# Substitutions in a nanobody designed against a secretion system C-terminal sorting domain-containing protein

The target is a secretion system C-terminal sorting domain-containing protein from the Bacteroidota/Chlorobiota group.

Target sequence: MNFSLPEDGKVKVIIYDILGREVKRLINSEFRSAGRYTVEFNGAGLPSGVYFYKLVAGKFFQTKRMVLIK

Starting nanobody, numbered sequentially: QVQLQESGGGLVQAGGSLRLSCAASERISSFVFVGWFRQAPGREREFLAQIIISDGSTYYAESVKDRTTISRDNAKNTVYLEMNNLNADDTGIYFCAAVFRGESDDDGLYDYWGQGTQVTVSS

The predicted pose of the binder on its target:
């Protein structure tokens, strides 16, 4: 997963299942400089299905749907 | 603050159909997606269907996909759930939930949940 930060700040990247339950925190309120980033989503131990990531960085928000196929 | 209001529940005969509405207090174009869920007494909440607002693409739980339709009407700010061939196992409280496109105060995925509407299936 790739994202761009327009400004320096603390970042959260959280993975949810279809019911909205948190399954992983890839980044948990860690400071990042403005720039372009890649965060690996490792689906090991998760069943096949639909997942979502939610990015929160200051006023910047992004939620996207992902499909995990095994 | 966005409000979601479900309606269309009530008593339904087995073999019948339900048609639920989820009305939003803001334009639904403000959401990334909207989903429908249900919960029977003593059971965990169950996902039924989801629609992506921008392109209308849909996703259904396998257990109900052959008899369920989710749709939207942007002009009415409403998302609909239709389910046919109802049986007693479909009895429960039906909820809609939405993911907001903008700023969110919570860590959770779904930013807004409706209050729920009761559906009861009798034989």
């Amino acid at each position: 997963m790739n994202f761009s930060l327009p400004e320096d700040g603390k970042v959260k990247v959280i993975i949810y299942d279809i019911l909205g339950r948190e399954v992983k925190r890839l980044i948990n309120s860690e400071f990042r400089s403005a720039g372009r980033y890649t965060v690996e989503f490792n689906g090991a131990g998760l069943p096949s299905g639909v997942y979502f990531y939610k990015l929160v960085a200051g006023k910047f928000f992004q939620t996207k749907r992902m499909v995990l196929i095994k | 603050q966005v409000q979601l209001q479900e309606s269309g529940g009530g008593l339904v005969q087995a073999g019948g159909s339900l048609r639920l509405s989820c009305a939003a207090s803001e334009r639904i174009s403000s959401f990334v997606f909207v989903g429908w869920f249900r919960q029977a007494p003593g059971r965990e909440r169950e996902f039924l269907a989801q629609i992506i607002i921008s392109d209308g693409s849909t996703y259904y739980a396998e257990s109900v996909k052959d008899r369920t339709t989710i749709s939207r009407d942007n002009a009415k700010n409403t998302v609909y759930l239709e389910m046919n061939n109802l049986n007693a196992d479909d009895t429960g409280i039906y909820f809609c939930a939405a993911v907001f496109r903008g700023e969110s105060d919570d860590d959770g995925l779904y930013d807004y949940w409706g209050q729920g509407t009761q559906v009861t299936v009798s034989s």

All structures and binding effects described here are computational predictions, not measurements.

## Q50→R/S104→R

In the Q50→R/S104→R variant, predicted binding is weaker than in the starting design. Originally, Q50 in CDR2 rests against target F52, and S104 in CDR3 hydrogen-bonds to target K54. The variant cannot be placed reliably, perhaps because bulky, positive arginines suit neither an aromatic surface nor a neighbouring lysine. The starting sequence remains the working design.

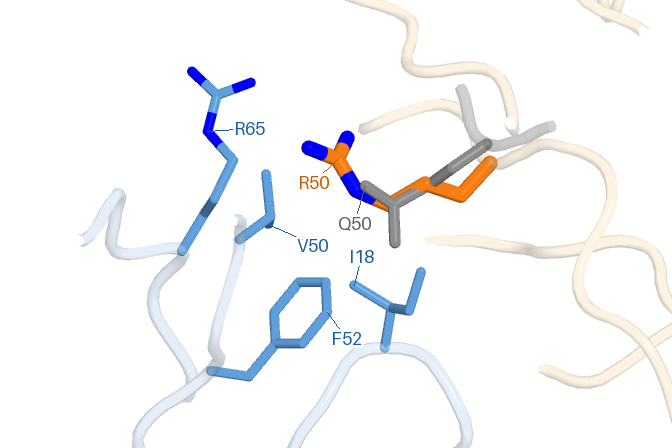
Q50→R near target I18, V50, F52 and R65, with the old side chain gray, the new one orange and target residues blue. Each close-up shows one of several predicted models, with close polar atoms joined by dashes; the text goes by what most predictions agree on, which may be fewer bonds.

## Y59→F/Y110→T

The Y59→F/Y110→T variant's predicted affinity falls below that of the working design. Y59 in CDR2 lies against target V50, while Y110 in CDR3 covers target G20 and hydrogen-bonds to the target I18 backbone. No dependable binding geometry emerges. Phenylalanine preserves the ring at 59, so losing the ring at 110 is the likelier cause. Neither substitution is kept.

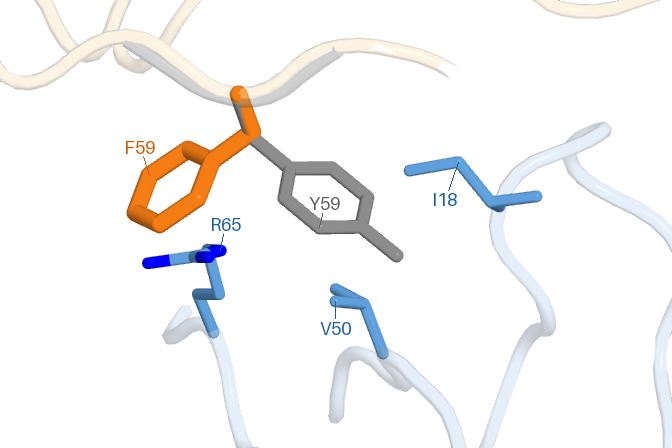
Y59→F, overlaid on the earlier pose, near target I18, V50 and R65.

## E103→R/L109→S

For E103→R/L109→S, both in CDR3, the prediction is weakened binding. E103 only grazes target F61, whereas L109 sits against target Y16, G20 and F52. The variant's position is uncertain. A small, polar serine would plausibly leave that hydrophobic site unfilled, although the charge reversal at 103 may contribute. Both are dropped.

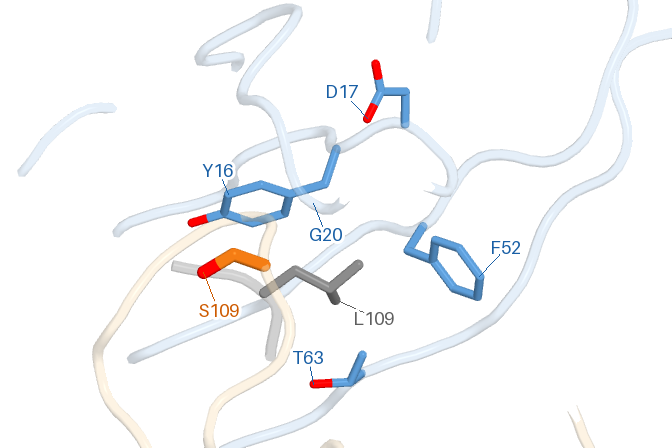
L109→S, overlaid on the earlier pose, near target Y16, G20 and F52.

## V99→I/E103→D

The V99→I/E103→D variant and the working design are predicted to bind about equally. In CDR3, the larger I99 retains valine's contact with target T63 and reaches target F52, while D103 sits more firmly against target F61. These conservative changes add contact without evident benefit and are not adopted.

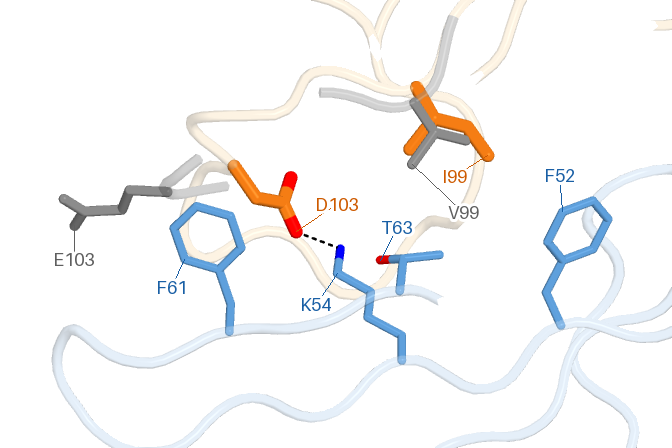
V99→I/E103→D near target F52, K54, F61 and T63.

## E103→L/S104→T

Changing the binder by E103→L/S104→T has no net effect on computed binding. L103 lies against target K59 and F61, but T104 loses serine's hydrogen bond to target K54. The effects may cancel, or both positions may matter little. The working design stands.

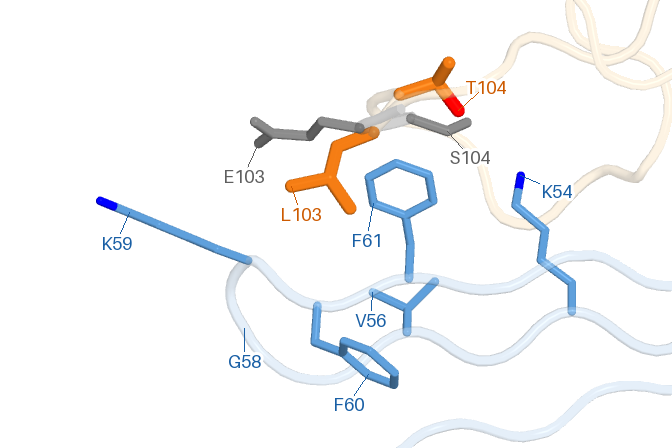
E103→L/S104→T near target K54, K59 and F61.

## S104→V

In the S104→V variant, the modelled interaction is about as strong as in the working design. Valine has no hydroxyl to offer target K54 and only brushes target F61. Because this substitution is made alone, it suggests that the serine hydrogen bond is dispensable. It is not retained.

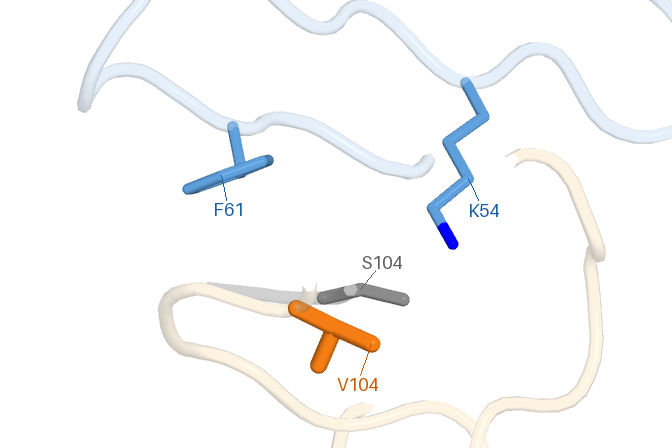
S104→V near target K54 and F61.

## D106→P/G108→V

The D106→P/G108→V variant's predicted affinity rises above that of the working design. In CDR3, D106 scarcely reaches target K54, whereas P106 nestles against target K12 and V56 and makes a backbone hydrogen bond to target Y16. V108 keeps glycine's backbone bond to target K54 and adds one to Y16.

Binder D105 and L109 also gain backbone bonds to target K54, although binder D107 loses contact with target I14. Proline and valine both restrict the backbone and may hold the loop in a shape suited to the target strands. Their contributions are not separated, and both enter the working design.

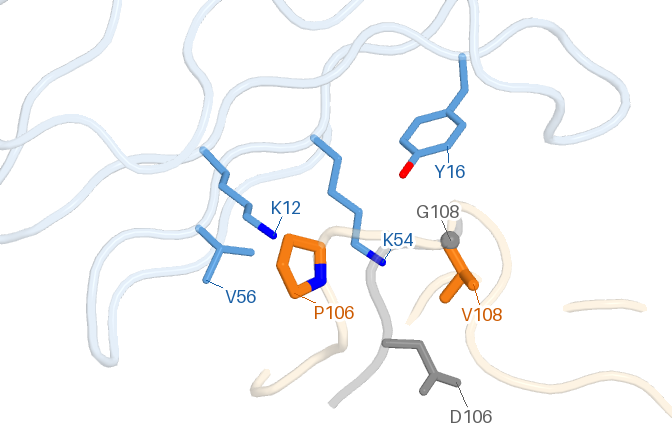
D106→P/G108→V near target K12, Y16, K54 and V56, with the old binder overlaid on the new pose.

## R101→K

With R101→K in CDR3, binding is predicted to be unchanged. Both side chains are positive and make only marginal contact with target F61, so the interface hardly changes. R101 stays.

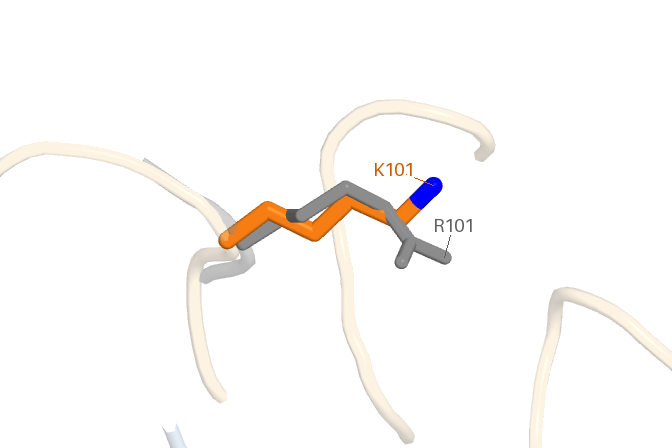
R101→K, with no target residue close enough to be drawn.

## R101→G/P106→S

Compared with the working design, the R101→G/P106→S variant is expected to bind more weakly. Position 101 remains peripheral. S106 makes a backbone hydrogen bond to target K54 but gives up proline's contacts with target K12, V56 and Y16. Backbone bonds also vanish from binder D105 and L109 to target K54, and from binder V108 to target Y16. Together, glycine and serine may loosen the loop, and neither is kept.

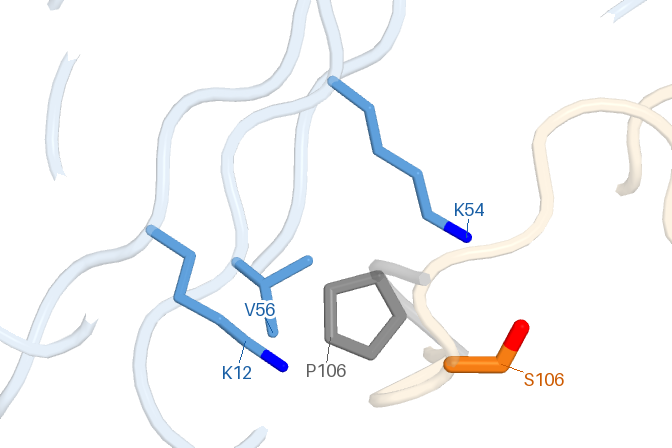
P106→S near target K12, K54 and V56.

## Q50→L/S57→W

Introducing Q50→L/S57→W into CDR2 enhances predicted binding. L50 preserves glutamine's contact with target F52 and adds target I18. S57 has no persistent partner, whereas W57 spreads across target V50, R65 and V67. Nearby, binder I52 now touches target R65, and binder D55 forms a salt bridge with it. Better coverage of this largely nonpolar patch probably explains the gain, and the pair is carried forward.

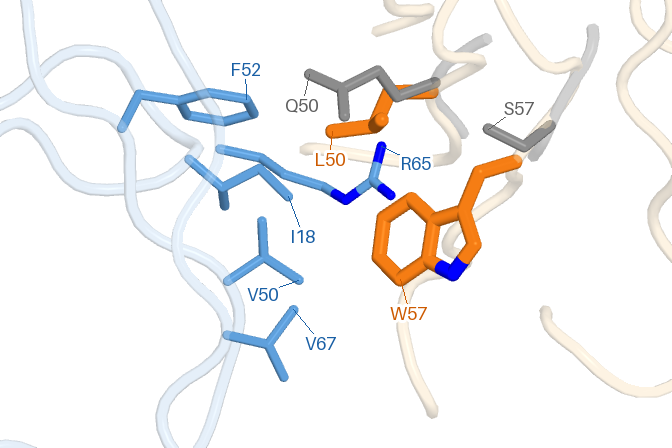
Q50→L/S57→W near target I18, V50, F52, R65 and V67.

## I52→D

In the I52→D variant, the predicted interaction is stronger than in the working design. In CDR2, isoleucine merely leans against target R65, while aspartate forms a salt bridge with it. Binder F33 in CDR1 also gains contact with target K64 and R65, though binder L50 loses target I18 and some CDR3 contacts lapse. This lone substitution supports the value of complementing the arginine's charge, and it joins the working design.

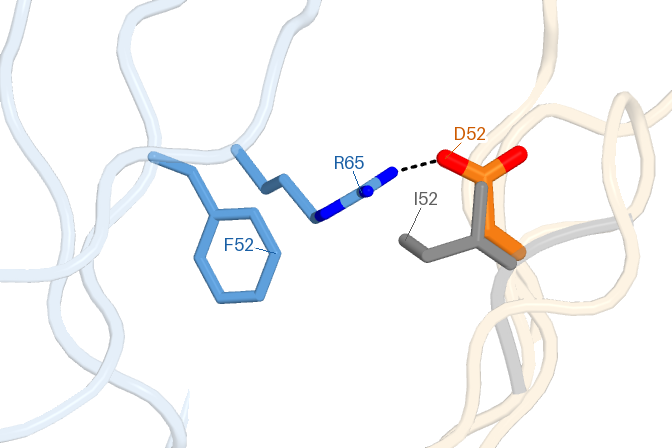
I52→D near target F52 and R65.

## S104→A/P106→A

The S104→A/P106→A variant's computed affinity stays roughly level with that of the working design. A104 loses the hydrogen bond to target K54. A106 preserves the contact with target V56 and the backbone bond to target Y16, and also meets target K12. A small nonpolar residue thus appears sufficient at 106, even without proline's ring. The working design is unchanged.

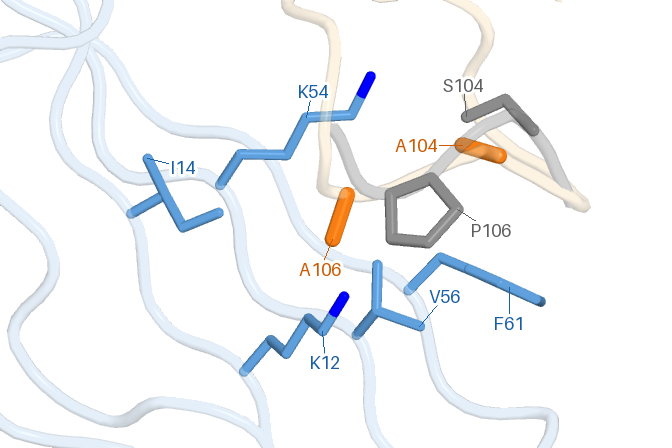
S104→A/P106→A near target K12, K54, V56 and F61.

## E103→Q/Y110→H

For E103→Q/Y110→H, the calculation indicates weakened binding. Q103 contacts target F61 as glutamate does. H110, however, only skims target I18, L19 and G20, which tyrosine covers, and loses the hydrogen bond to the I18 backbone. The smaller, more polar ring probably fits this hydrophobic loop poorly. The variant is set aside.

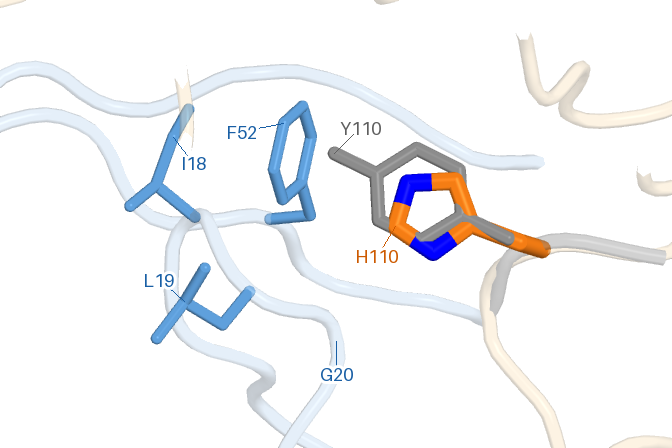
Y110→H near target I18, L19, G20 and F52.

## W57→A/D107→N

Against the working design, the W57→A/D107→N variant is predicted to bind less tightly. A57 loses target V50 and hardly reaches target R65. In CDR3, N107 keeps the backbone bond to target Y16 but replaces aspartate's salt bridges to target K12 and R25 with a hydrogen bond to R25. Either loss could be responsible, and neither substitution is adopted.

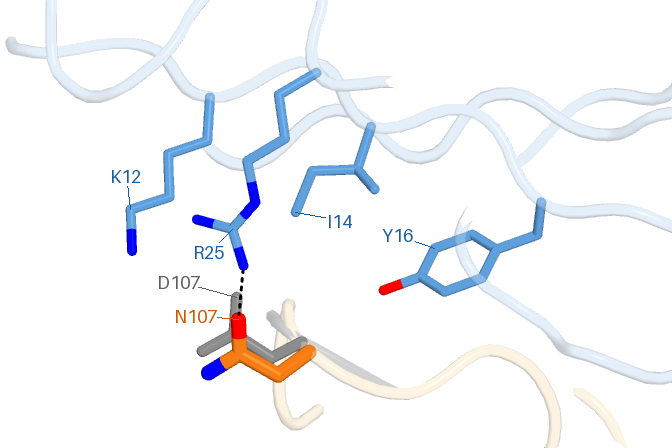
D107→N near target K12, I14, Y16 and R25.

## W57→D/L109→Y

Changing the binder by W57→D/L109→Y greatly impairs predicted binding. D57 forms a salt bridge with target R65 but abandons target V50. Y109 retains leucine's partners and extends to target K54 and T63, hydrogen-bonding to the latter.

Meanwhile, binder V99 loses target T63 and binder D107 loses its backbone bond to target Y16. Tyrosine may crowd CDR3 out of position, and a further acid near target R65 may not repay the loss of tryptophan. Both are discarded.

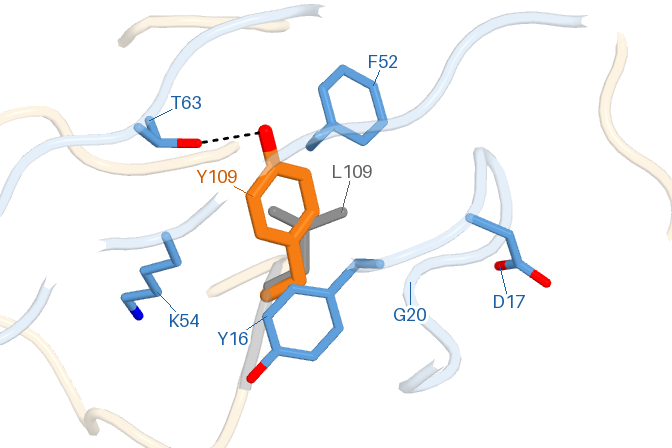
L109→Y near target Y16, G20, F52, K54 and T63.

## W57→Y/Y110→E

In the W57→Y/Y110→E variant, modelled binding is much weaker than in the working design. No reliable complex is obtained, so the new contacts are unknown. Tyrosine offers target V50 and R65 a smaller ring, and glutamate would put a charge against target I18, L19 and G20. The latter seems the harsher mismatch. Neither is kept.

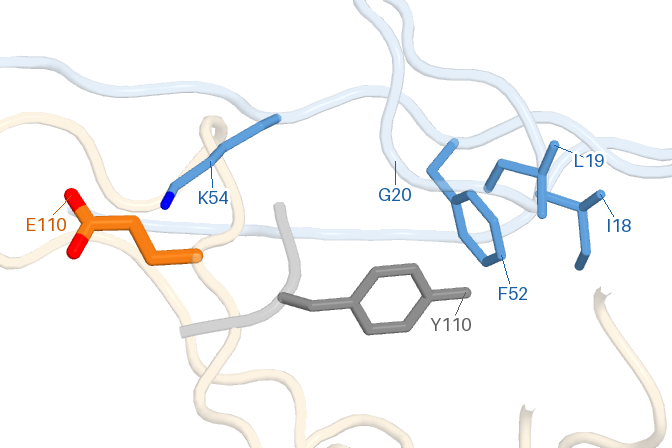
Y110→E, overlaid on the earlier pose, near target I18, L19 and G20.

## Y59→E/S104→Q

The Y59→E/S104→Q variant's expected affinity remains about level with that of the working design. E59 still lies against target I18 and V50, suggesting that a ring is unnecessary there. Q104 trades the hydrogen bond to target K54 for one to target T63 and rests along target K54 and F61. The pair is not carried forward.

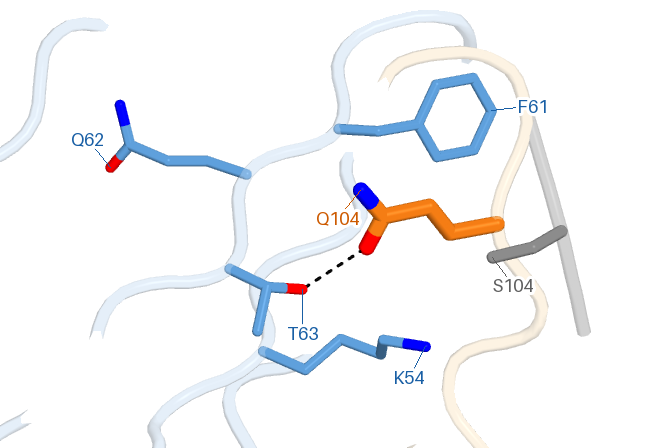
S104→Q near target K54, F61 and T63.

## D107→N/Y110→F

For D107→N/Y110→F, predicted binding is essentially unchanged. N107 again gives up the salt bridges while hydrogen-bonding to target Y16 and R25. F110 loses its interactions with target I18 but still covers target L19 and G20. The hydrophobic ring therefore seems more important than the hydroxyl. Tolerance of D107→N here also points to W57→A as the likelier cause of the earlier decline. The working design stands.

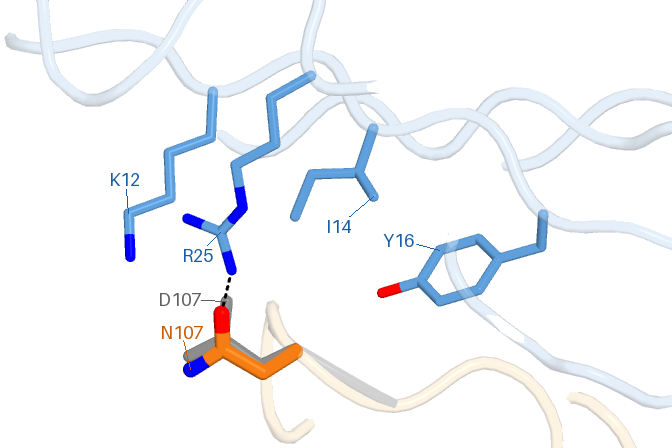
D107→N near target K12, I14, Y16 and R25.

## Final design

The best design carries Q50→L/I52→D/S57→W/D106→P/G108→V. It is predicted to bind far better than the starting nanobody, with a confidently modelled interface.

Final sequence: QVQLQESGGGLVQAGGSLRLSCAASERISSFVFVGWFRQAPGREREFLALIDISDGWTYYAESVKDRTTISRDNAKNTVYLEMNNLNADDTGIYFCAAVFRGESDPDVLYDYWGQGTQVTVSS

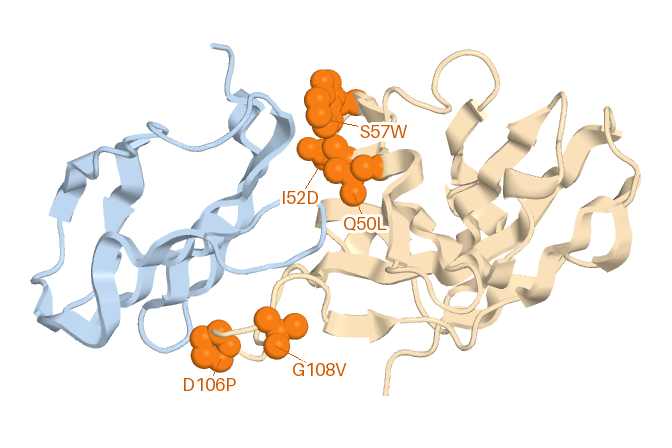
The final complex, with the target pale blue, the binder pale orange and side chains that differ from the start as orange spheres.

## What the predictions favor

In CDR2, the predictions favor leucine at 50 against target F52, tryptophan at 57 across target V50 and R65, and aspartate at 52, which joins binder D55 in pairing with target R65. Only the benefit of D52 is shown in isolation.

In CDR3, they favor a backbone that hydrogen-bonds to target Y16 and K54, with proline or alanine at 106 and valine at 108. Leucine at 109 fits against target Y16, G20 and F52, and tyrosine or phenylalanine at 110 covers target L19 and G20. Binder F33, F37, F47 and D111 contact target F52, L19, I18 and K54, respectively, but are never varied.

Binder positions 59, 103 and 104 accept varied side chains, and the salt bridges of binder D107 appear dispensable. The changes to avoid, each seen only within a pair, are smaller residues at 57, serine or tyrosine at 109, and threonine, histidine or glutamate at 110. The same caution applies to glycine at 101 with serine at 106, and to arginines at 50 and 104 on this already basic target face.